# Mutating a nanobody against a DUF2249 domain: an annotated walk-through

An arginine stands out on this target, a DUF2249 domain-containing protein from Halorhabdus. It offers a positive charge on a helix whose neighboring contact residues are mostly greasy or aromatic, so a binder must satisfy both characters at once. Structures and binding effects alike were computed by a model; nothing was measured.

Target sequence: MPTTTLDLRDVPPPERHPKIHDAFENLESGEALQIVNDHEPKPLFYEFQAEVESFDADRYEVERRGDGEFLATLPKK

The arginine is Arg16. Near it lie Leu8, Pro13, His17 and Ile20, the strand residue Asn37, and the loop residues Asp38, His39 and Pro41. A second helical stretch supplies Pro43, Leu44, Tyr46, Glu47, Gln49, Ala50 and Glu51.

The binder is a nanobody, numbered here sequentially along its chain. Starting sequence: QVQLVESGGGLVQAGGSLRLSCAASGLTISTYGLGWFRQAPGKEREFVAAITSGGSAYYADSVKGRFTISRDNSKNTQYLQMNSLKPEDTAVYYCAAERSGYIQFIEDIDYWGQGTQVTVSS

In the starting pose, the binder's CDR3 covered Arg16 and the greasy residues: Phe105 packed among them, while Glu107 and Asp108 formed salt bridges with Arg16. CDR2 and the framework met the second helical stretch, with Tyr58 against Tyr46 and Glu47. Each candidate below carried two mutations and was compared with the template, the best design so far. Only a candidate predicted to be better replaced it.

1. Computationally, the binder carrying Ala57 to Thr and Glu107 to Arg bound comparably to the template, which was kept. In CDR2, residue 57 only grazed target Ala50 before and after. In CDR3, Glu107 had a salt bridge with Arg16, a hydrogen bond to Asn37 and packing on His39; Arg107 kept only the packing. Like charges probably ruled out a bond to Arg16, but the contacts don't explain why the loss cost so little.

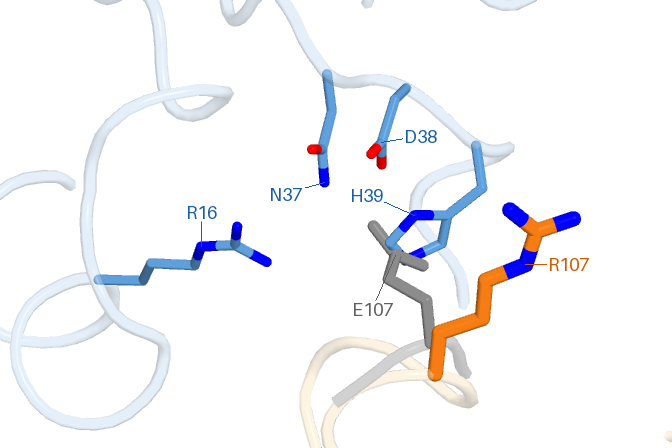
Glu107 to Arg, with the old side chain in gray, the new one in orange and target residues Arg16, Asn37, Asp38 and His39 in blue. Only one of the repeated predictions is pictured each time, with dashes for its possible hydrogen bonds; the text follows the consensus of the predictions, so the two can differ.

2. The Tyr58 to Asn and Gln104 to Val mutations were predicted to compromise affinity for the target, so the template stayed. Asn58, in CDR2, still packed on Tyr46 and Glu47. In CDR3, Val104 kept its packing on His17 and Leu44 but lost Gln104's hydrogen bonds to Glu47 and the His17 backbone. Valine's side chain cannot form such bonds, a likely part of the cost.

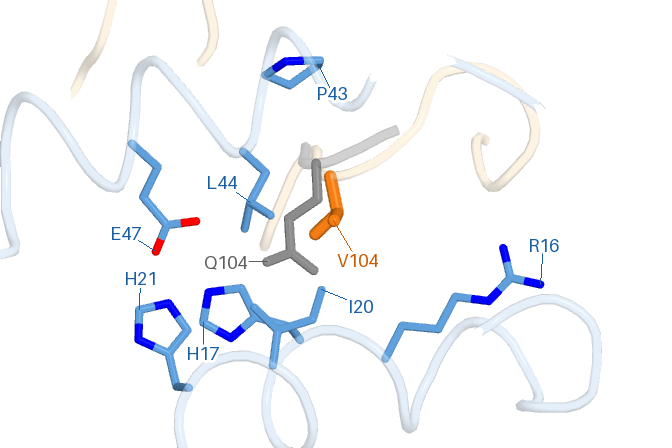
Gln104 to Val, shown with target residues His17, Leu44 and Glu47.

3. For Tyr59 to Phe with Phe105 to Leu, the model expected binding to rise, and this candidate became the template. Phe59, in CDR2, grazed Tyr46 just as Tyr59 had. Leu105, in CDR3, packed on Leu8 and Pro41 but gave up Arg16, Ile20, Asn37 and Leu44, and the salt bridge from Glu107 to Arg16 also disappeared. Fewer contacts accompanied a better prediction, which the contacts themselves don't explain.

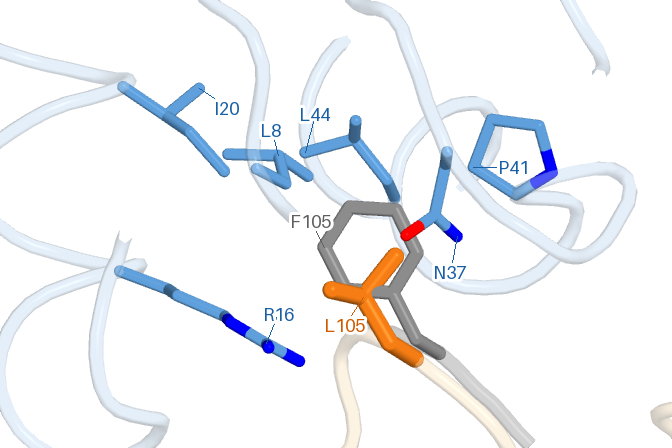
Phe105 to Leu, shown with target residues Leu8, Arg16, Asn37 and Pro41.

4. Scoring Tyr58 to Pro with Leu105 to Ile suggested much poorer binding to the target, and the template stayed. Tyr58 had packed on Tyr46 and Glu47, and Leu105 on Leu8 and Pro41. The model could not place the variant reliably, so its new contacts are unknown. Proline has no aromatic ring to offer Tyr46, which may have contributed.

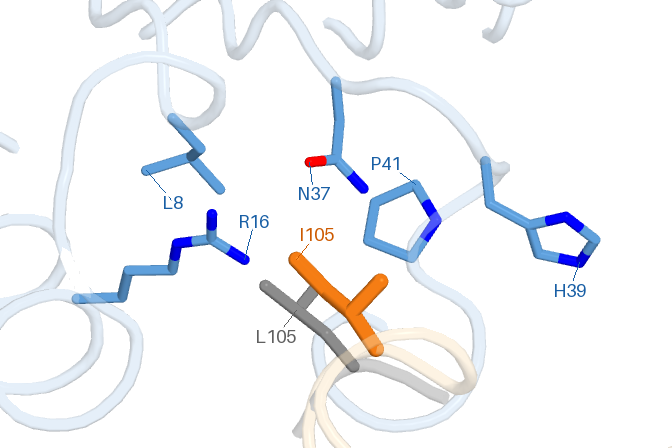
Leu105 to Ile, shown with target residues Leu8, Arg16 and Pro41.

5. For the Ser56 to Asn and Ser100 to Asn variant, the predicted binding affinity improved, and it became the template. In CDR2, Ser56 had only grazed Glu51, whereas Asn56 packed against it. In CDR3, Ser100 had made no lasting contact, whereas Asn100 packed on Pro14. Asparagine is larger than serine, which probably helped both positions reach the target.

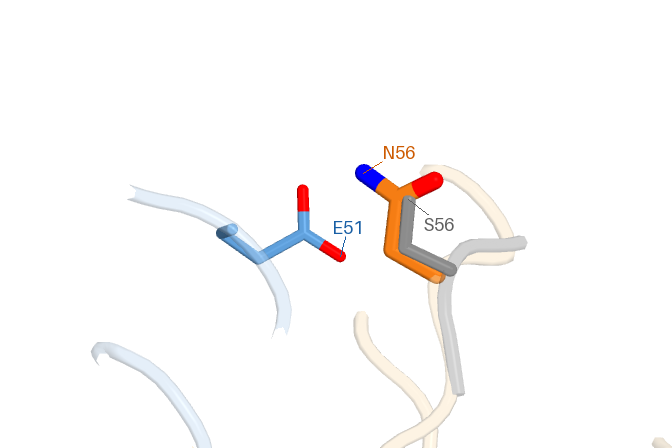
Ser56 to Asn, shown with target residue Glu51.

6. The Tyr58 to His and Leu105 to Tyr form of the binder was predicted to grip the target far less tightly, so the template stayed. Tyr58 had packed on Tyr46 and Glu47, and Leu105 on Leu8, Asn37 and Pro41. No trustworthy pose emerged for the variant. Tyrosine is bulkier and more polar than leucine, and may have suited that greasy contact poorly.

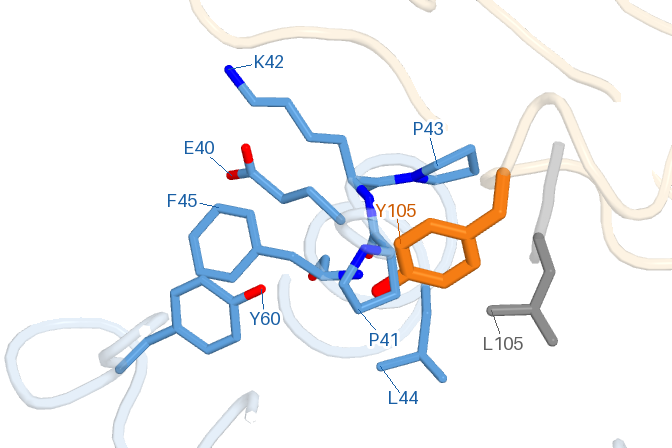
Leu105 to Tyr, laid onto the earlier design's pose, with target residues Pro41, Pro43 and Leu44.

7. Computationally, the binder carrying Ile103 to Phe and Asp108 to Arg bound far less favorably than the template, which was kept. Both residues sit in CDR3: Ile103 had packed on Pro43, and Asp108 had held Arg16 through packing and a salt bridge. The variant's pose was too uncertain to read. Arg108 would carry the same charge as Arg16, so repulsion is a plausible cause.

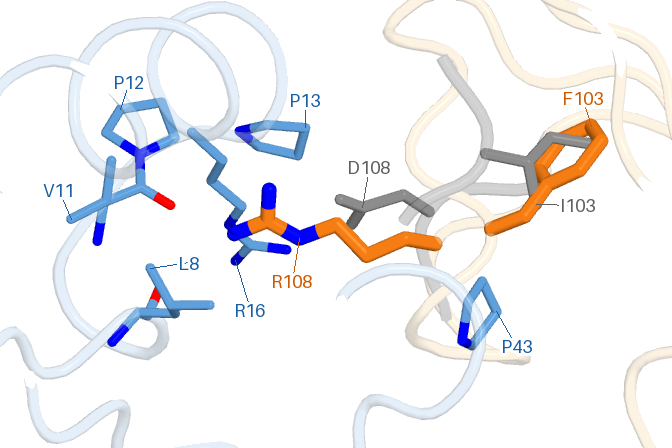
Ile103 to Phe and Asp108 to Arg, laid onto the earlier design's pose, with target residues Arg16 and Pro43.

8. The Tyr58 to Met and Phe59 to Asp mutations were predicted to compromise affinity severely, and the template stayed. In CDR2, Tyr58 had packed on Tyr46 and Glu47, while Phe59 had only grazed Tyr46. The variant could not be positioned with confidence. Methionine is greasy but not aromatic, so it may be a poor stand-in beside Tyr46.

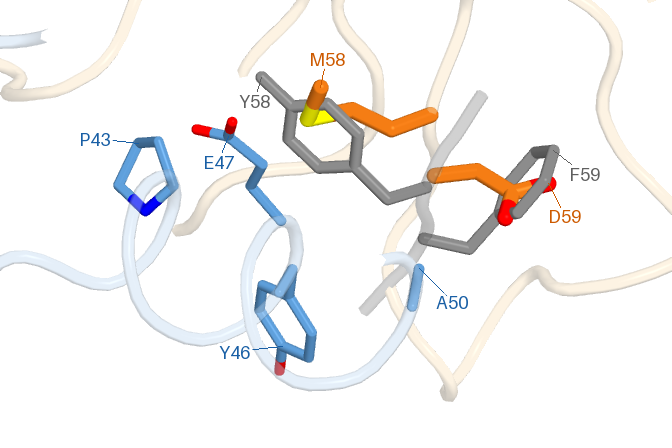
Tyr58 to Met and Phe59 to Asp, shown with target residues Tyr46 and Glu47.

9. For Phe59 to Val with Asp108 to Tyr, the model expected binding to fall sharply, so the template stayed. Phe59 had brushed Tyr46, and Asp108 had packed on Arg16 and formed a salt bridge with it. The new pose was unreliable. Tyrosine lacks the negative charge that had paired with Arg16, a probable weakness.

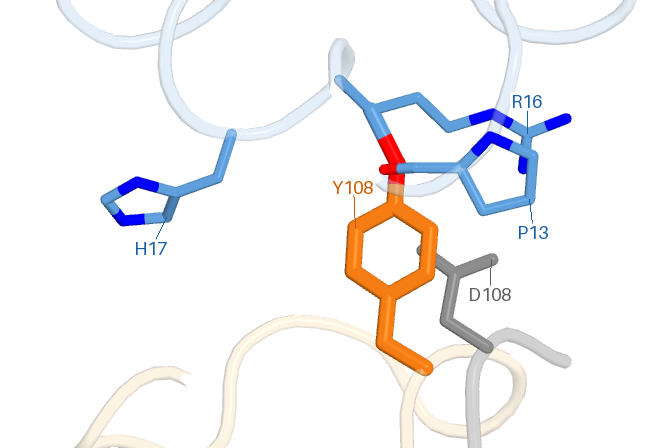
Asp108 to Tyr, shown with target residues Pro13, Arg16 and His17.

10. Scoring Ile106 to Pro with Glu107 to Arg suggested much poorer binding, and the template stayed. In CDR3, Ile106 had packed on His39; Pro106 packed on Pro43 instead. Glu107 had hydrogen bonds to Asn37 and His39; Arg107 lost them but gained a salt bridge with Asp38 and still packed on His39. Proline stiffens a backbone, so it may have disturbed the loop.

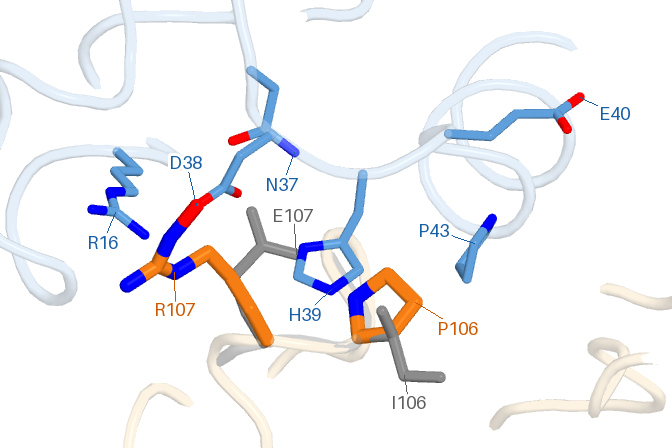
Ile106 to Pro and Glu107 to Arg, shown with target residues Asn37, Asp38, His39 and Pro43.

11. For the Tyr102 to His and Ile103 to Leu variant, the predicted binding affinity declined, so the template stayed. In CDR3, His102 still packed on His17, as Tyr102 had, and added a hydrogen bond to it. Leu103 still packed on Pro43, as Ile103 had. Nothing in these contacts accounts for the decline.

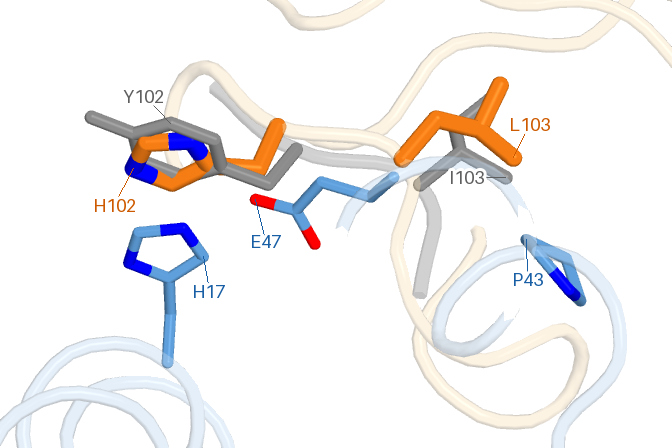
Tyr102 to His and Ile103 to Leu, shown with target residues His17 and Pro43.

12. The Asn56 to Ser and Tyr58 to Arg form of the binder was predicted to grip the target far less tightly, and the template stayed. In CDR2, Asn56 had packed on Glu51, and Tyr58 on Tyr46 and Glu47. The model gave no dependable pose. Losing the aromatic ring beside Tyr46 may have mattered more than any attraction between Arg58 and Glu47.

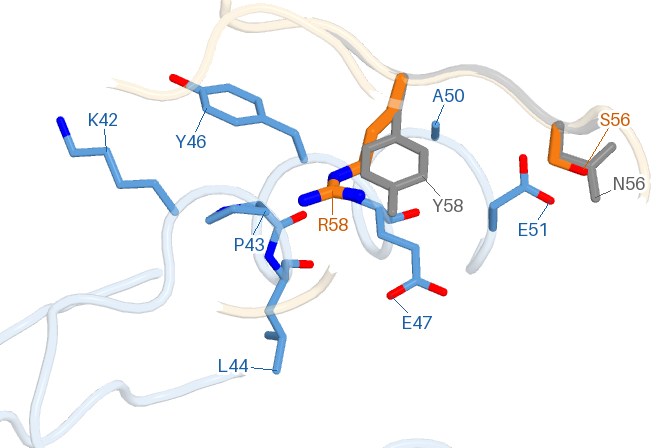
Asn56 to Ser and Tyr58 to Arg, laid onto the earlier design's pose, with target residues Tyr46, Glu47 and Glu51.

13. Computationally, the binder carrying Asn56 to Leu and Gln104 to Ile bound favorably compared with the template, and replaced it. Leu56 kept the packing on Glu51. Ile104 lost Gln104's side-chain hydrogen bond to Glu47 but kept packing on His17, Leu44 and Glu47, kept the backbone hydrogen bonding with Leu44, and added packing on Arg16. A greasy side chain probably suits Leu44 well.

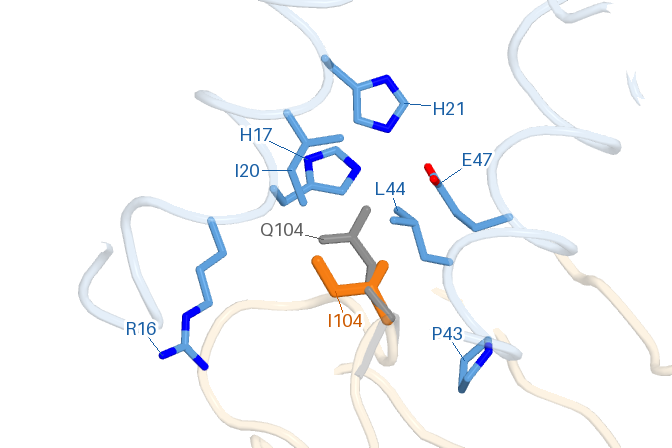
Gln104 to Ile, shown with target residues Arg16, His17, Leu44 and Glu47.

14. The Phe59 to Ile and Leu105 to Ile mutations were predicted to compromise affinity severely, so the template stayed. Phe59 had grazed Tyr46, and Leu105 had packed on Leu8, Arg16, Asn37 and Pro41. The variant's pose could not be trusted. Isoleucine is about as greasy as leucine, so its different shape may be what fitted badly at 105.

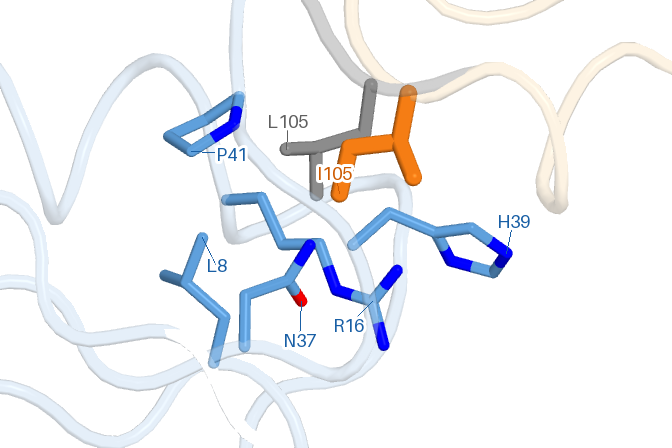
Leu105 to Ile, laid onto the earlier design's pose, with target residues Leu8, Arg16, Asn37 and Pro41.

15. For Phe59 to Leu with Leu105 to Thr, the model expected binding to fall, and the template stayed. Leu59 still grazed Tyr46. Thr105 packed only on Pro41, losing Leu8, Arg16 and Asn37. Threonine is smaller and more polar than leucine, which probably weakened this greasy contact.

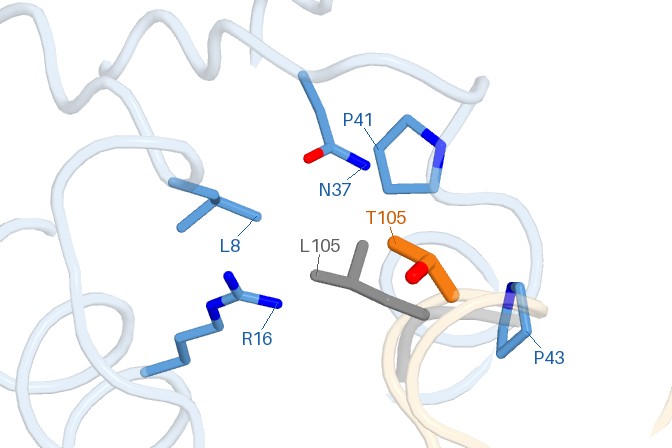
Leu105 to Thr, shown with target residues Leu8, Arg16, Asn37 and Pro41.

16. Scoring Ala57 to Phe with Asp108 to Tyr suggested much poorer binding, so the template stayed. Ala57 had grazed Ala50, but Phe57 made no lasting contact. Tyr108 packed on Leu8, Arg16 and Asn37 and formed a hydrogen bond to Asn37, yet the salt bridge with Arg16 was gone. The new contacts probably did not make up for that lost charge pairing.

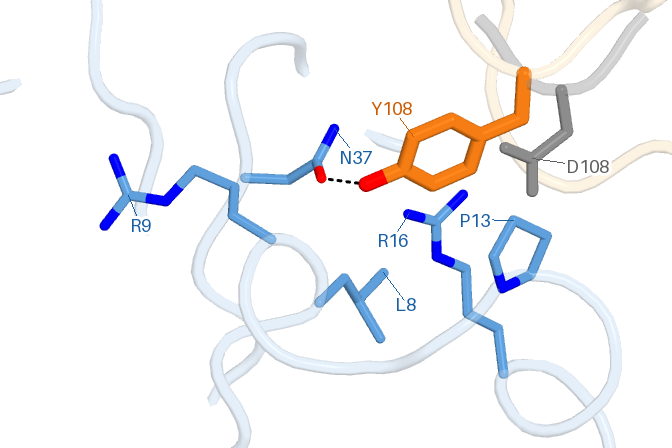
Asp108 to Tyr, shown with target residues Leu8, Arg16 and Asn37.

17. For the Ile104 to Val and Glu107 to Ile variant, the predicted binding affinity declined sharply, and the template stayed. Val104 lost the packing on Arg16 but kept its other contacts. Ile107 still packed on His39 but lost Glu107's hydrogen bonds to Asn37 and His39. Isoleucine's side chain cannot form those bonds, a likely contributor.

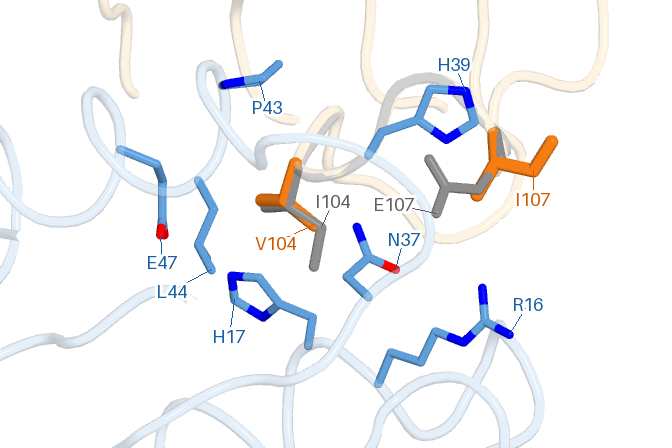
Ile104 to Val and Glu107 to Ile, shown with target residues Arg16, Asn37, His39 and Leu44.

18. The Phe59 to Gly and Ile104 to Leu form of the binder was predicted to grip the target just as tightly, so the template stayed. Gly59 still grazed Tyr46. Leu104 lost the packing on Arg16 but kept His17, Leu44, Glu47 and the backbone hydrogen bonding. Leucine matches isoleucine in size and greasiness, which may be why little changed.

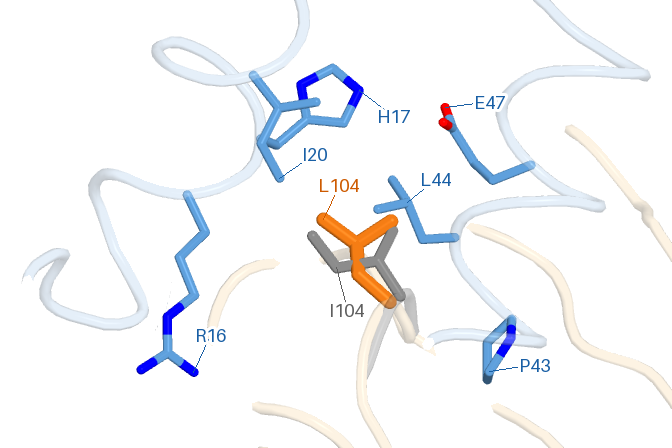
Ile104 to Leu, shown with target residues Arg16, His17, Leu44 and Glu47.

19. Computationally, the binder carrying Asn100 to Gly and Ile104 to Asp bound unfavorably compared with the template, which was kept. Gly100 lost the packing on Pro14. Asp104 gained a hydrogen bond to His17 and kept the backbone hydrogen bonding with Leu44, but sat close to Glu47. Repulsion between those two negative charges probably hurt.

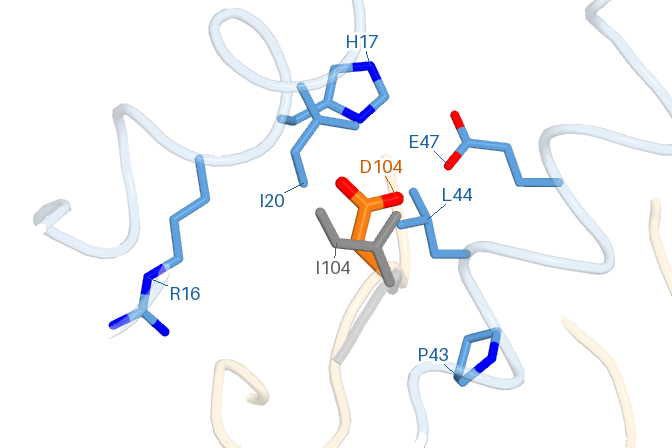
Ile104 to Asp, shown with target residues His17, Leu44 and Glu47.

The candidate from paragraph 13 therefore finished as the best design, predicted to bind far better than the start. It carried Ser56 to Leu, Tyr59 to Phe, Ser100 to Asn, Gln104 to Ile and Phe105 to Leu. Final sequence: QVQLVESGGGLVQAGGSLRLSCAASGLTISTYGLGWFRQAPGKEREFVAAITSGGLAYFADSVKGRFTISRDNSKNTQYLQMNSLKPEDTAVYYCAAERNGYIILIEDIDYWGQGTQVTVSS

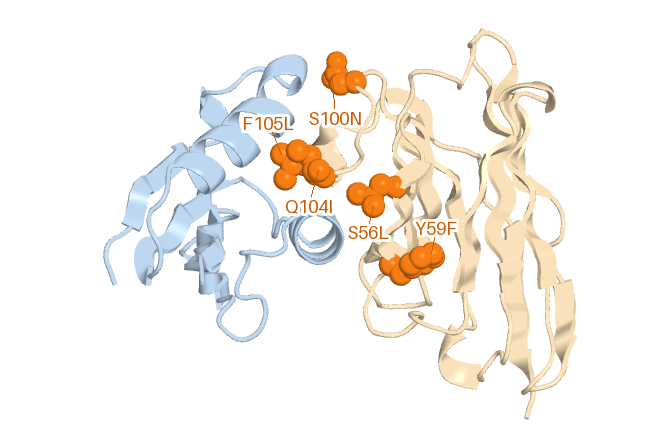
The whole final complex, with the target in pale blue, the binder in pale orange and the side chains that differ from the start as orange spheres.

What does this target want from a binder? Because mutations always came in pairs, these lessons are what the predictions favor, not proven rules for single residues.

Opposite Arg16, they favor a negative charge: Asp108 kept its salt bridge in the final design, and every candidate that replaced it with Arg or Tyr fell sharply. Beside Leu8 and Pro41, they favor Leu at 105; Ile, Tyr and Thr all appeared in weaker candidates. Against Leu44 and His17, position 104 favors a greasy side chain of good size. Ile and Leu looked equivalent, while Val and Asp appeared only in losing candidates.

Against Tyr46 and Glu47, the predictions favor keeping Tyr58, since no candidate with a substitute there held up. Position 59 is less clear: Phe was carried forward, yet Gly appeared in a candidate that ranked level. Position 56 favors Asn or Leu over Ser for packing on Glu51, and position 100 favors Asn for reaching Pro14.

Glu107 is best kept for its hydrogen bonds to Asn37 and His39, though Arg was tolerated once, in the starting background. Tyr102, Ile103 and Ile106 are also safest unchanged, on thinner evidence. Above all, avoid placing a positive charge opposite Arg16 or a negative one beside Glu47.